User: A tryptophan sits in the site this 93-residue minibinder is modelled against, on a bacterial lysozyme inhibitor LprI-like N-terminal domain-containing protein.

Target: MKKYILFTLALASTASFADEINCDTAYSTIEINQCAAMELDAAKAEMQTYLAKSYEHNSYDPQLINAIKVAQNDWQQYLTSHCDSVYTQWRDGTIRGVMAISCKTRLTKLRTYEIWDNFLTYVDSTPAVLPEPKF

Starting binder: MLSEEEKERLREQVEEALEAIREVAEEKGVEVDEEAIEQIREGLQEMIDNGPSPRPGDVLHPKVKSGMRVLAPLPLDDDDPLFVLYRIAKKIN

How do they meet?

Model: The binder's helix 3 gathers around that tryptophan, Trp90, while helix 4 lies across the target's Ile32, Ile95 and Val98. All structures and binding outcomes here are computed predictions, untested by experiment.

User: In helix 4, binder Phe83 rests on that nonpolar patch, and Arg87 contacts target Ala26 and Tyr27. Does F83N+R87S cost us any binding?

Model: No, it gains predicted binding and becomes the baseline. Asn83 hydrogen-bonds to target Thr29 and the Tyr27 backbone, while Ser87 keeps arginine's contacts. Binder Asp58 also gains a salt bridge to target Arg106. This mutant alone cannot show which change helps.

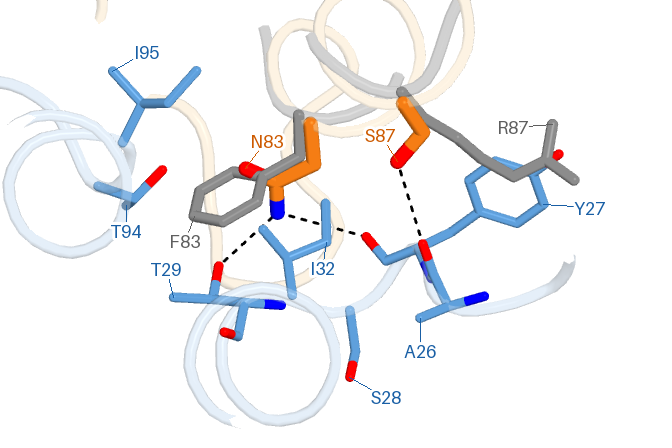
F83N+R87S, with old side chains gray, new ones orange, and target residues, including Tyr27, Thr29 and Ile32, blue. Throughout, dashed lines are the polar contacts of just the one model drawn; some don't hold up in repeat predictions, and the text doesn't count them.

User: Binder Tyr86 touches target Ile95 and Val98, and Lys91 hydrogen-bonds to target Asp24 and Tyr27. Is binding preserved, improved or reduced following Y86L+K91A?

Model: Greatly reduced, in the prediction. No reliable bound arrangement emerges. Losing the aromatic ring, lysine's hydrogen bonds or both may be responsible.

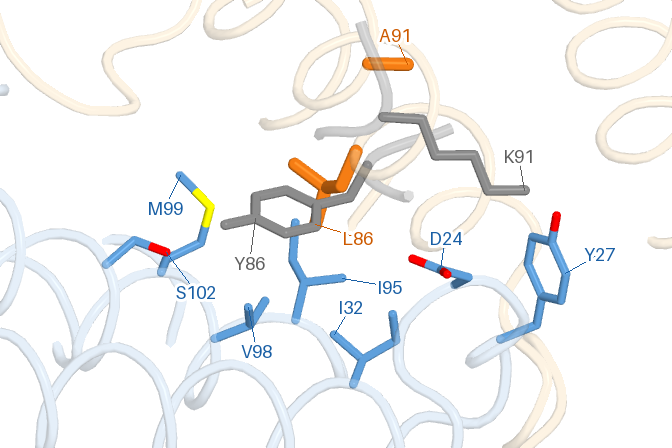
Y86L+K91A near target Asp24, Tyr27, Ile95 and Val98.

User: Binder Ser87 hydrogen-bonds to the target's Ala26 backbone and touches Tyr27. Does S87R make a better or worse binder?

Model: Neither; predicted binding stays comparable, so serine remains. Arginine bonds to the target backbone at Asp24 and Ala26, while binder Lys91 loses its bond to Tyr27. This reversal suggests that F83N supplies the earlier gain.

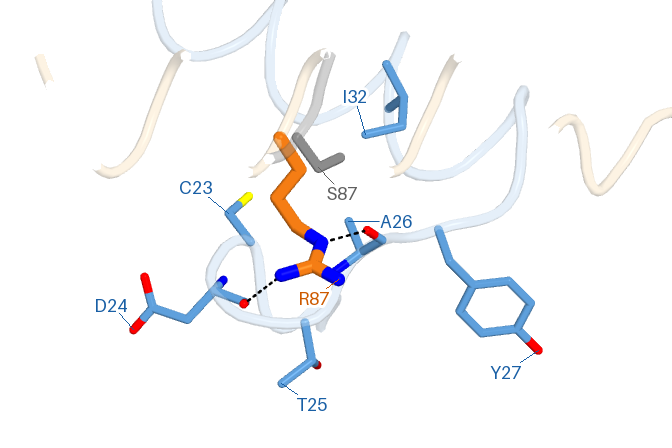
S87R beside target Asp24, Thr25 and Ala26.

User: Binder Asn83 bonds to target Tyr27 and Thr29, and Ser87 to Ala26. With N83L+S87Q, would the complex be more or less stable?

Model: About equally stable, as modelled, and the baseline stands. Leu83 nestles against target Thr29, Ile32, Ile95 and Val98, while Gln87 bonds to the target's Cys23 backbone. Nonpolar packing may substitute for asparagine's hydrogen bonds.

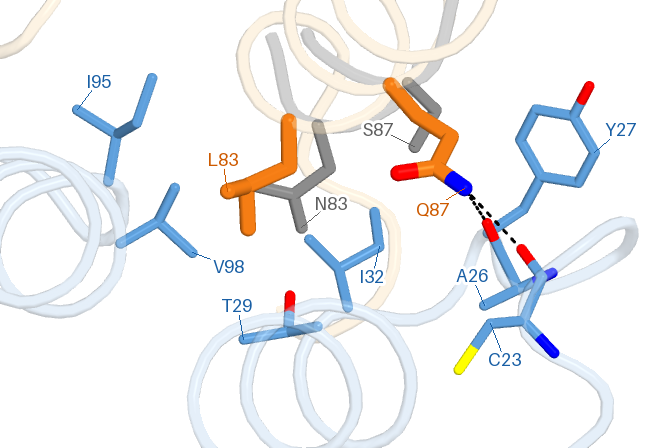
N83L+S87Q with target Cys23, Ile32, Ile95 and Val98.

User: In binder helix 3, Arg69 and Ala72 both touch target Trp90, and the arginine also reaches Gln89. Should I expect R69L+A72V to boost binding?

Model: No, expect a steep decline. The binder has no dependable predicted placement. Branched side chains might fit poorly around the tryptophan, but neither change can be singled out.

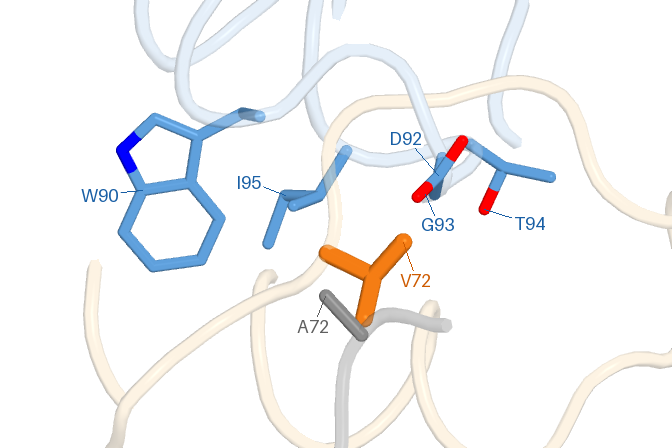
A72V, with the mutant laid onto the baseline's pose, near target Trp90 and Asp92.

User: Does R69T alone, replacing that same arginine against target Gln89 and Trp90, cost us anything?

Model: Yes, predicted binding weakens. Thr69 still touches Trp90 but misses Gln89, suggesting that arginine's long side chain provides useful reach.

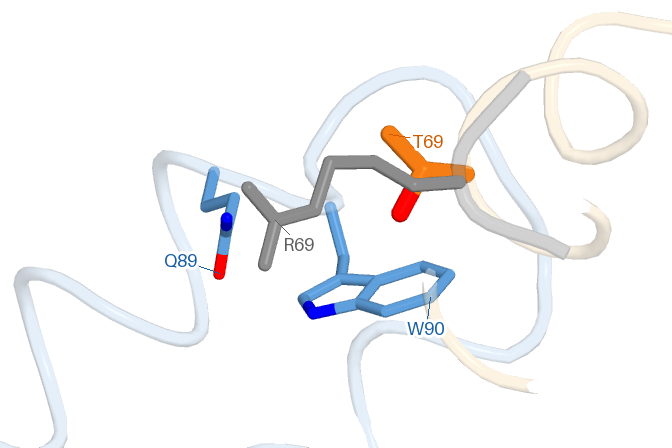
R69T beside target Gln89 and Trp90.

User: In a binder loop, Pro56 touches target Phe135 and makes a backbone hydrogen bond to Arg106, while Val59 grazes target Ser102. How does binding fare following P56W+V59T?

Model: It is predicted to be preserved, leaving the baseline unchanged. Trp56 finds no lasting contact, Thr59 leans on target Arg106, and helix 4 trades some hydrogen bonds. Either gains offset losses or proline's contacts matter little.

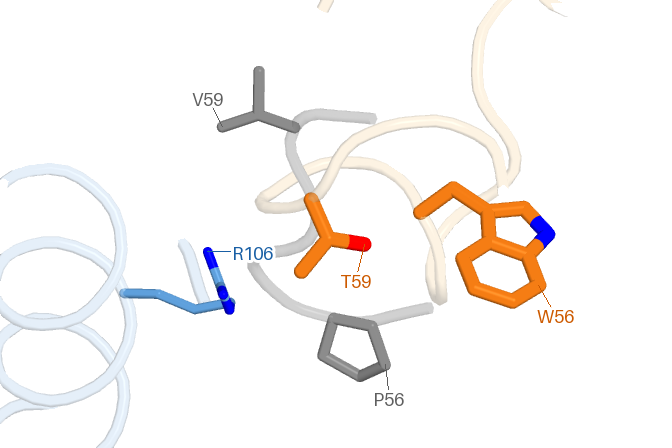
P56W+V59T near target Arg106, with the old binder laid onto the new pose.

User: Would S87P, replacing the binder serine that contacts target Ala26 and Tyr27, give a better or worse binder?

Model: A worse binder, by prediction. Pro87 touches target Ile32 but loses both earlier contacts. Proline also lacks the backbone amide hydrogen that helices use, so it may distort helix 4.

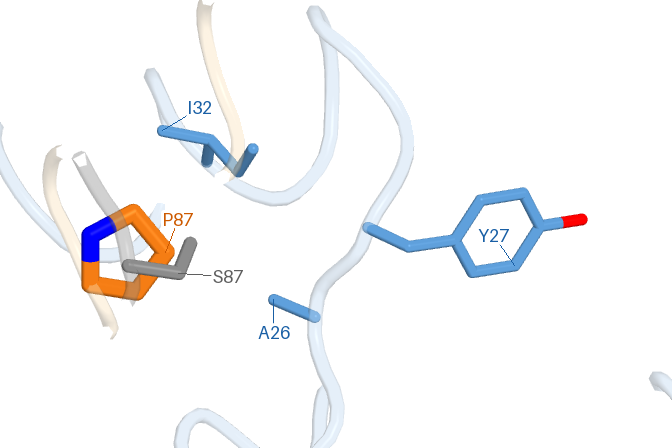
S87P with target Ala26, Tyr27 and Ile32.

User: Binder Tyr86 lies against target Ile95 and Val98. If Y86W went in, would the complex be more or less stable?

Model: More stable, as computed, making this the baseline. Trp86 keeps both contacts and adds target Ile32 and Ala36. Its larger ring system probably covers the nonpolar patch more fully, though neighbouring hydrogen bonds also rearrange, with binder Asn83 switching from target Tyr27 to Thr94.

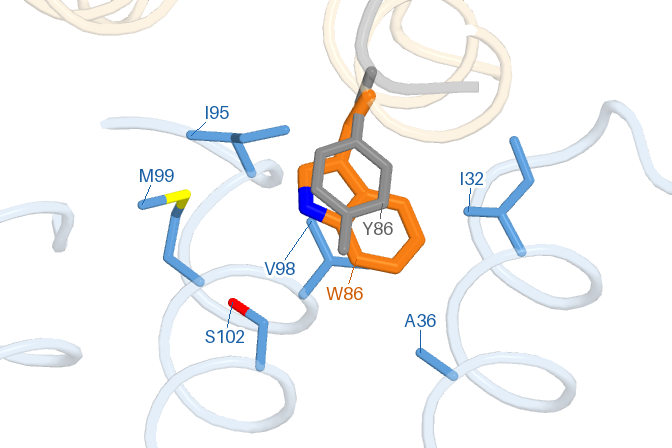
Y86W among target Ile32, Ala36, Ile95 and Val98.

User: Binder Val59 only brushes target Ser102, and Val84 in helix 4 skims target Tyr27 and Ile32. Should I expect a boost from V59P+V84A?

Model: No, expect a decline. Pro59 still brushes Ser102, Ala84 has no persistent contact, and binder Asn83 loses its bond to target Thr94. A stiffer loop or a less supported helix could be the cause.

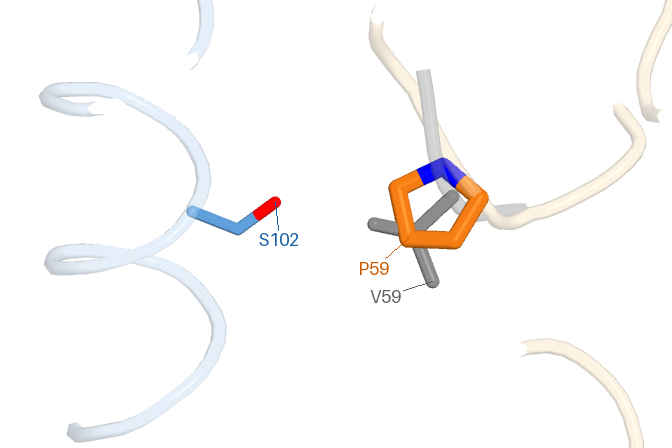
V59P beside target Ser102.

User: Binder Pro56 now touches target Leu110 as well as Arg106 and Phe135. Does P56G cost any binding?

Model: No, predicted binding holds, though the baseline keeps proline. Gly56 gives up those contacts, and binder Asp58 approaches the similarly charged target Glu39. Proline's contacts therefore look dispensable.

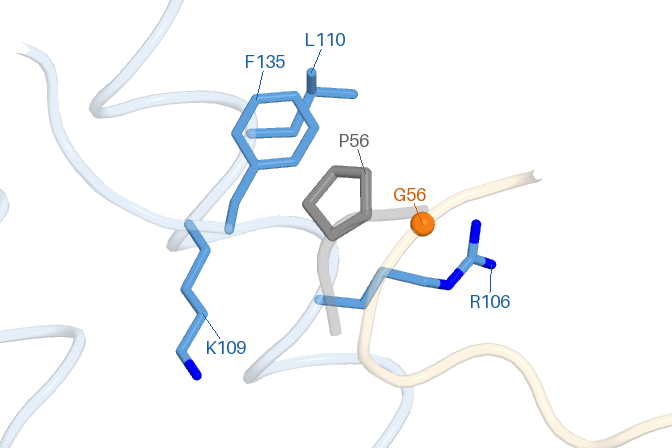
P56G near target Arg106, Leu110 and Phe135.

User: Lys90, in binder helix 4, forms a salt bridge with target Glu39. Is binding preserved, improved or reduced following K90P?

Model: Sharply reduced, with no trustworthy complex predicted. Proline removes the positive charge and may disrupt the helix, so the salt bridge's own worth remains uncertain.

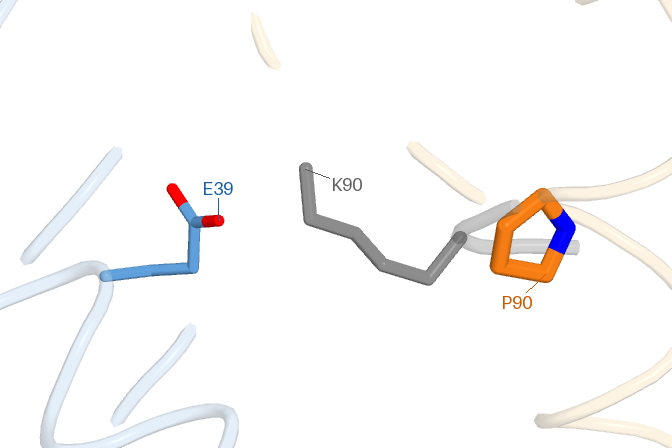
K90P near target Glu39.

User: Neither Val24 in binder helix 1 nor Arg55 in a binder loop keeps contact with the target. Does V24I+R55V make a better or worse binder?

Model: A better one, in the prediction, and it becomes the baseline. Ile24 makes no lasting contact, Val55 just grazes target Arg106, and binder Pro56 leaves target Leu110 and Phe135. These contacts don't explain the gain, and neither change can take sole credit.

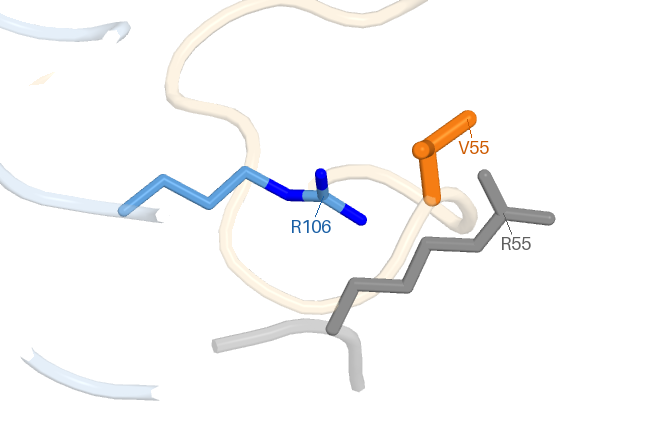
R55V near target Arg106, with the old binder laid onto the new pose.

User: Leu76, in a binder loop, has no consistent target partner. Would L76W make the complex more or less stable?

Model: Less stable, as modelled. Trp76 finds no partner either, so contacts offer no explanation. Its bulk might disturb the loop.

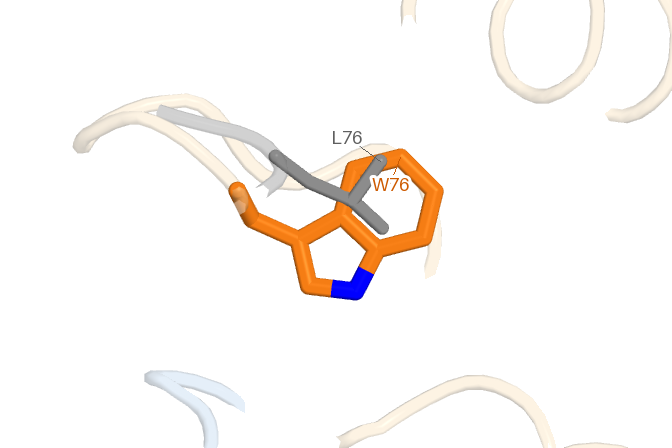
L76W, with no target residue close enough to draw.

User: Binder Ser87 now rests against target Ile32. Should I expect a boost from L76W+S87N, which pairs its replacement with that loop change?

Model: No, a decline is predicted. Asn87 bonds to the target's Ala26 backbone, but binder Asn83 loses its bond to target Thr94 and some packing. L76W is unfavorable alone, so S87N cannot be assigned the blame.

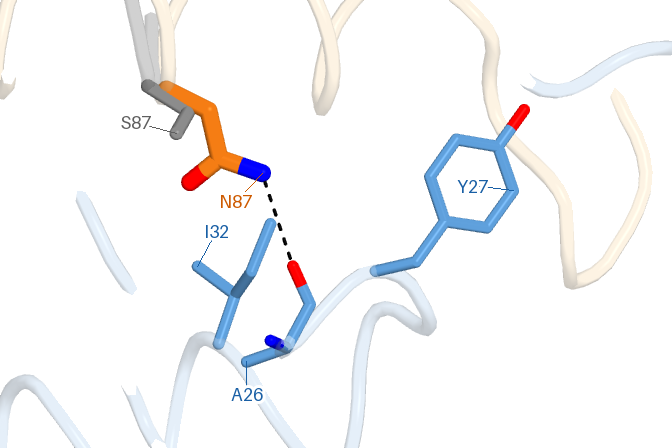
S87N near target Ala26, Tyr27 and Ile32, with the old binder laid onto the new pose.

User: Ile37 in binder helix 2, like Leu76, has no regular target contact. Does I37V+L76W cost us anything?

Model: Yes, predicted binding falls. Neither new residue engages the target, leaving the loss unexplained by contacts. L76W may be enough to account for it.

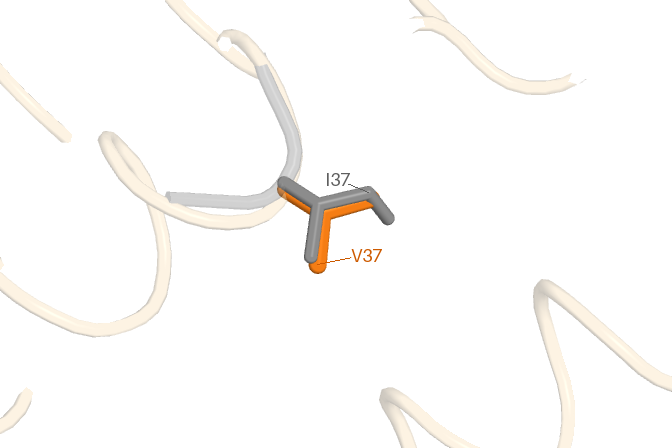
I37V, with no target residue near enough to show.

User: Which design comes out best overall?

Model: The one carrying V24I+R55V+F83N+Y86W+R87S. It is predicted to bind far better than the start, with a confidently modelled interface.

Its sequence: MLSEEEKERLREQVEEALEAIREIAEEKGVEVDEEAIEQIREGLQEMIDNGPSPVPGDVLHPKVKSGMRVLAPLPLDDDDPLNVLWSIAKKIN

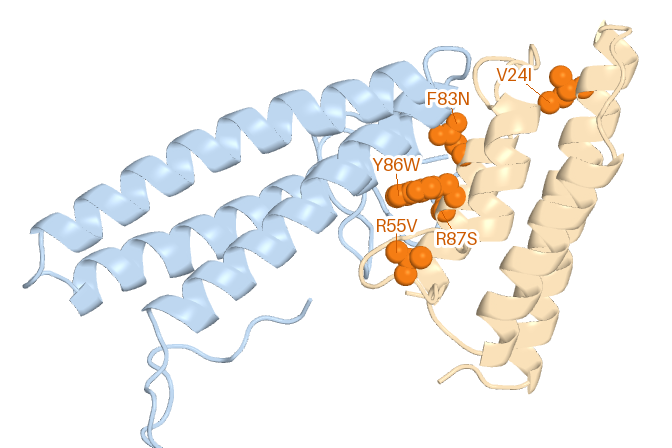
The whole final complex, target pale blue and binder pale orange, with side chains that differ from the start as orange spheres.

User: What does this target want from a binder?

Model: The predictions favor an intact helix 4 with a large aromatic at binder position 86, where tryptophan covers target Ile32, Ala36, Ile95 and Val98. Binder position 83 seems to prefer something smaller than phenylalanine: asparagine bonds to target Thr29 and Thr94, though leucine is comparable alongside Gln87. Position 87 also accepts serine or arginine. Binder Lys90 and Lys91 supply polar links to target Glu39 and Asp24, although their individual value is unresolved.

Around target Trp90, the predictions favor keeping binder Lys65, Met68, Arg69 and Ala72, with direct evidence only for long arginine over threonine at 69. Binder position 56 is tolerant, and Ile24 with Val55 helps for unclear reasons. The predictions argue against proline at binder positions 87 or 90, tryptophan at 76, and the pairs Y86L+K91A, R69L+A72V and V59P+V84A.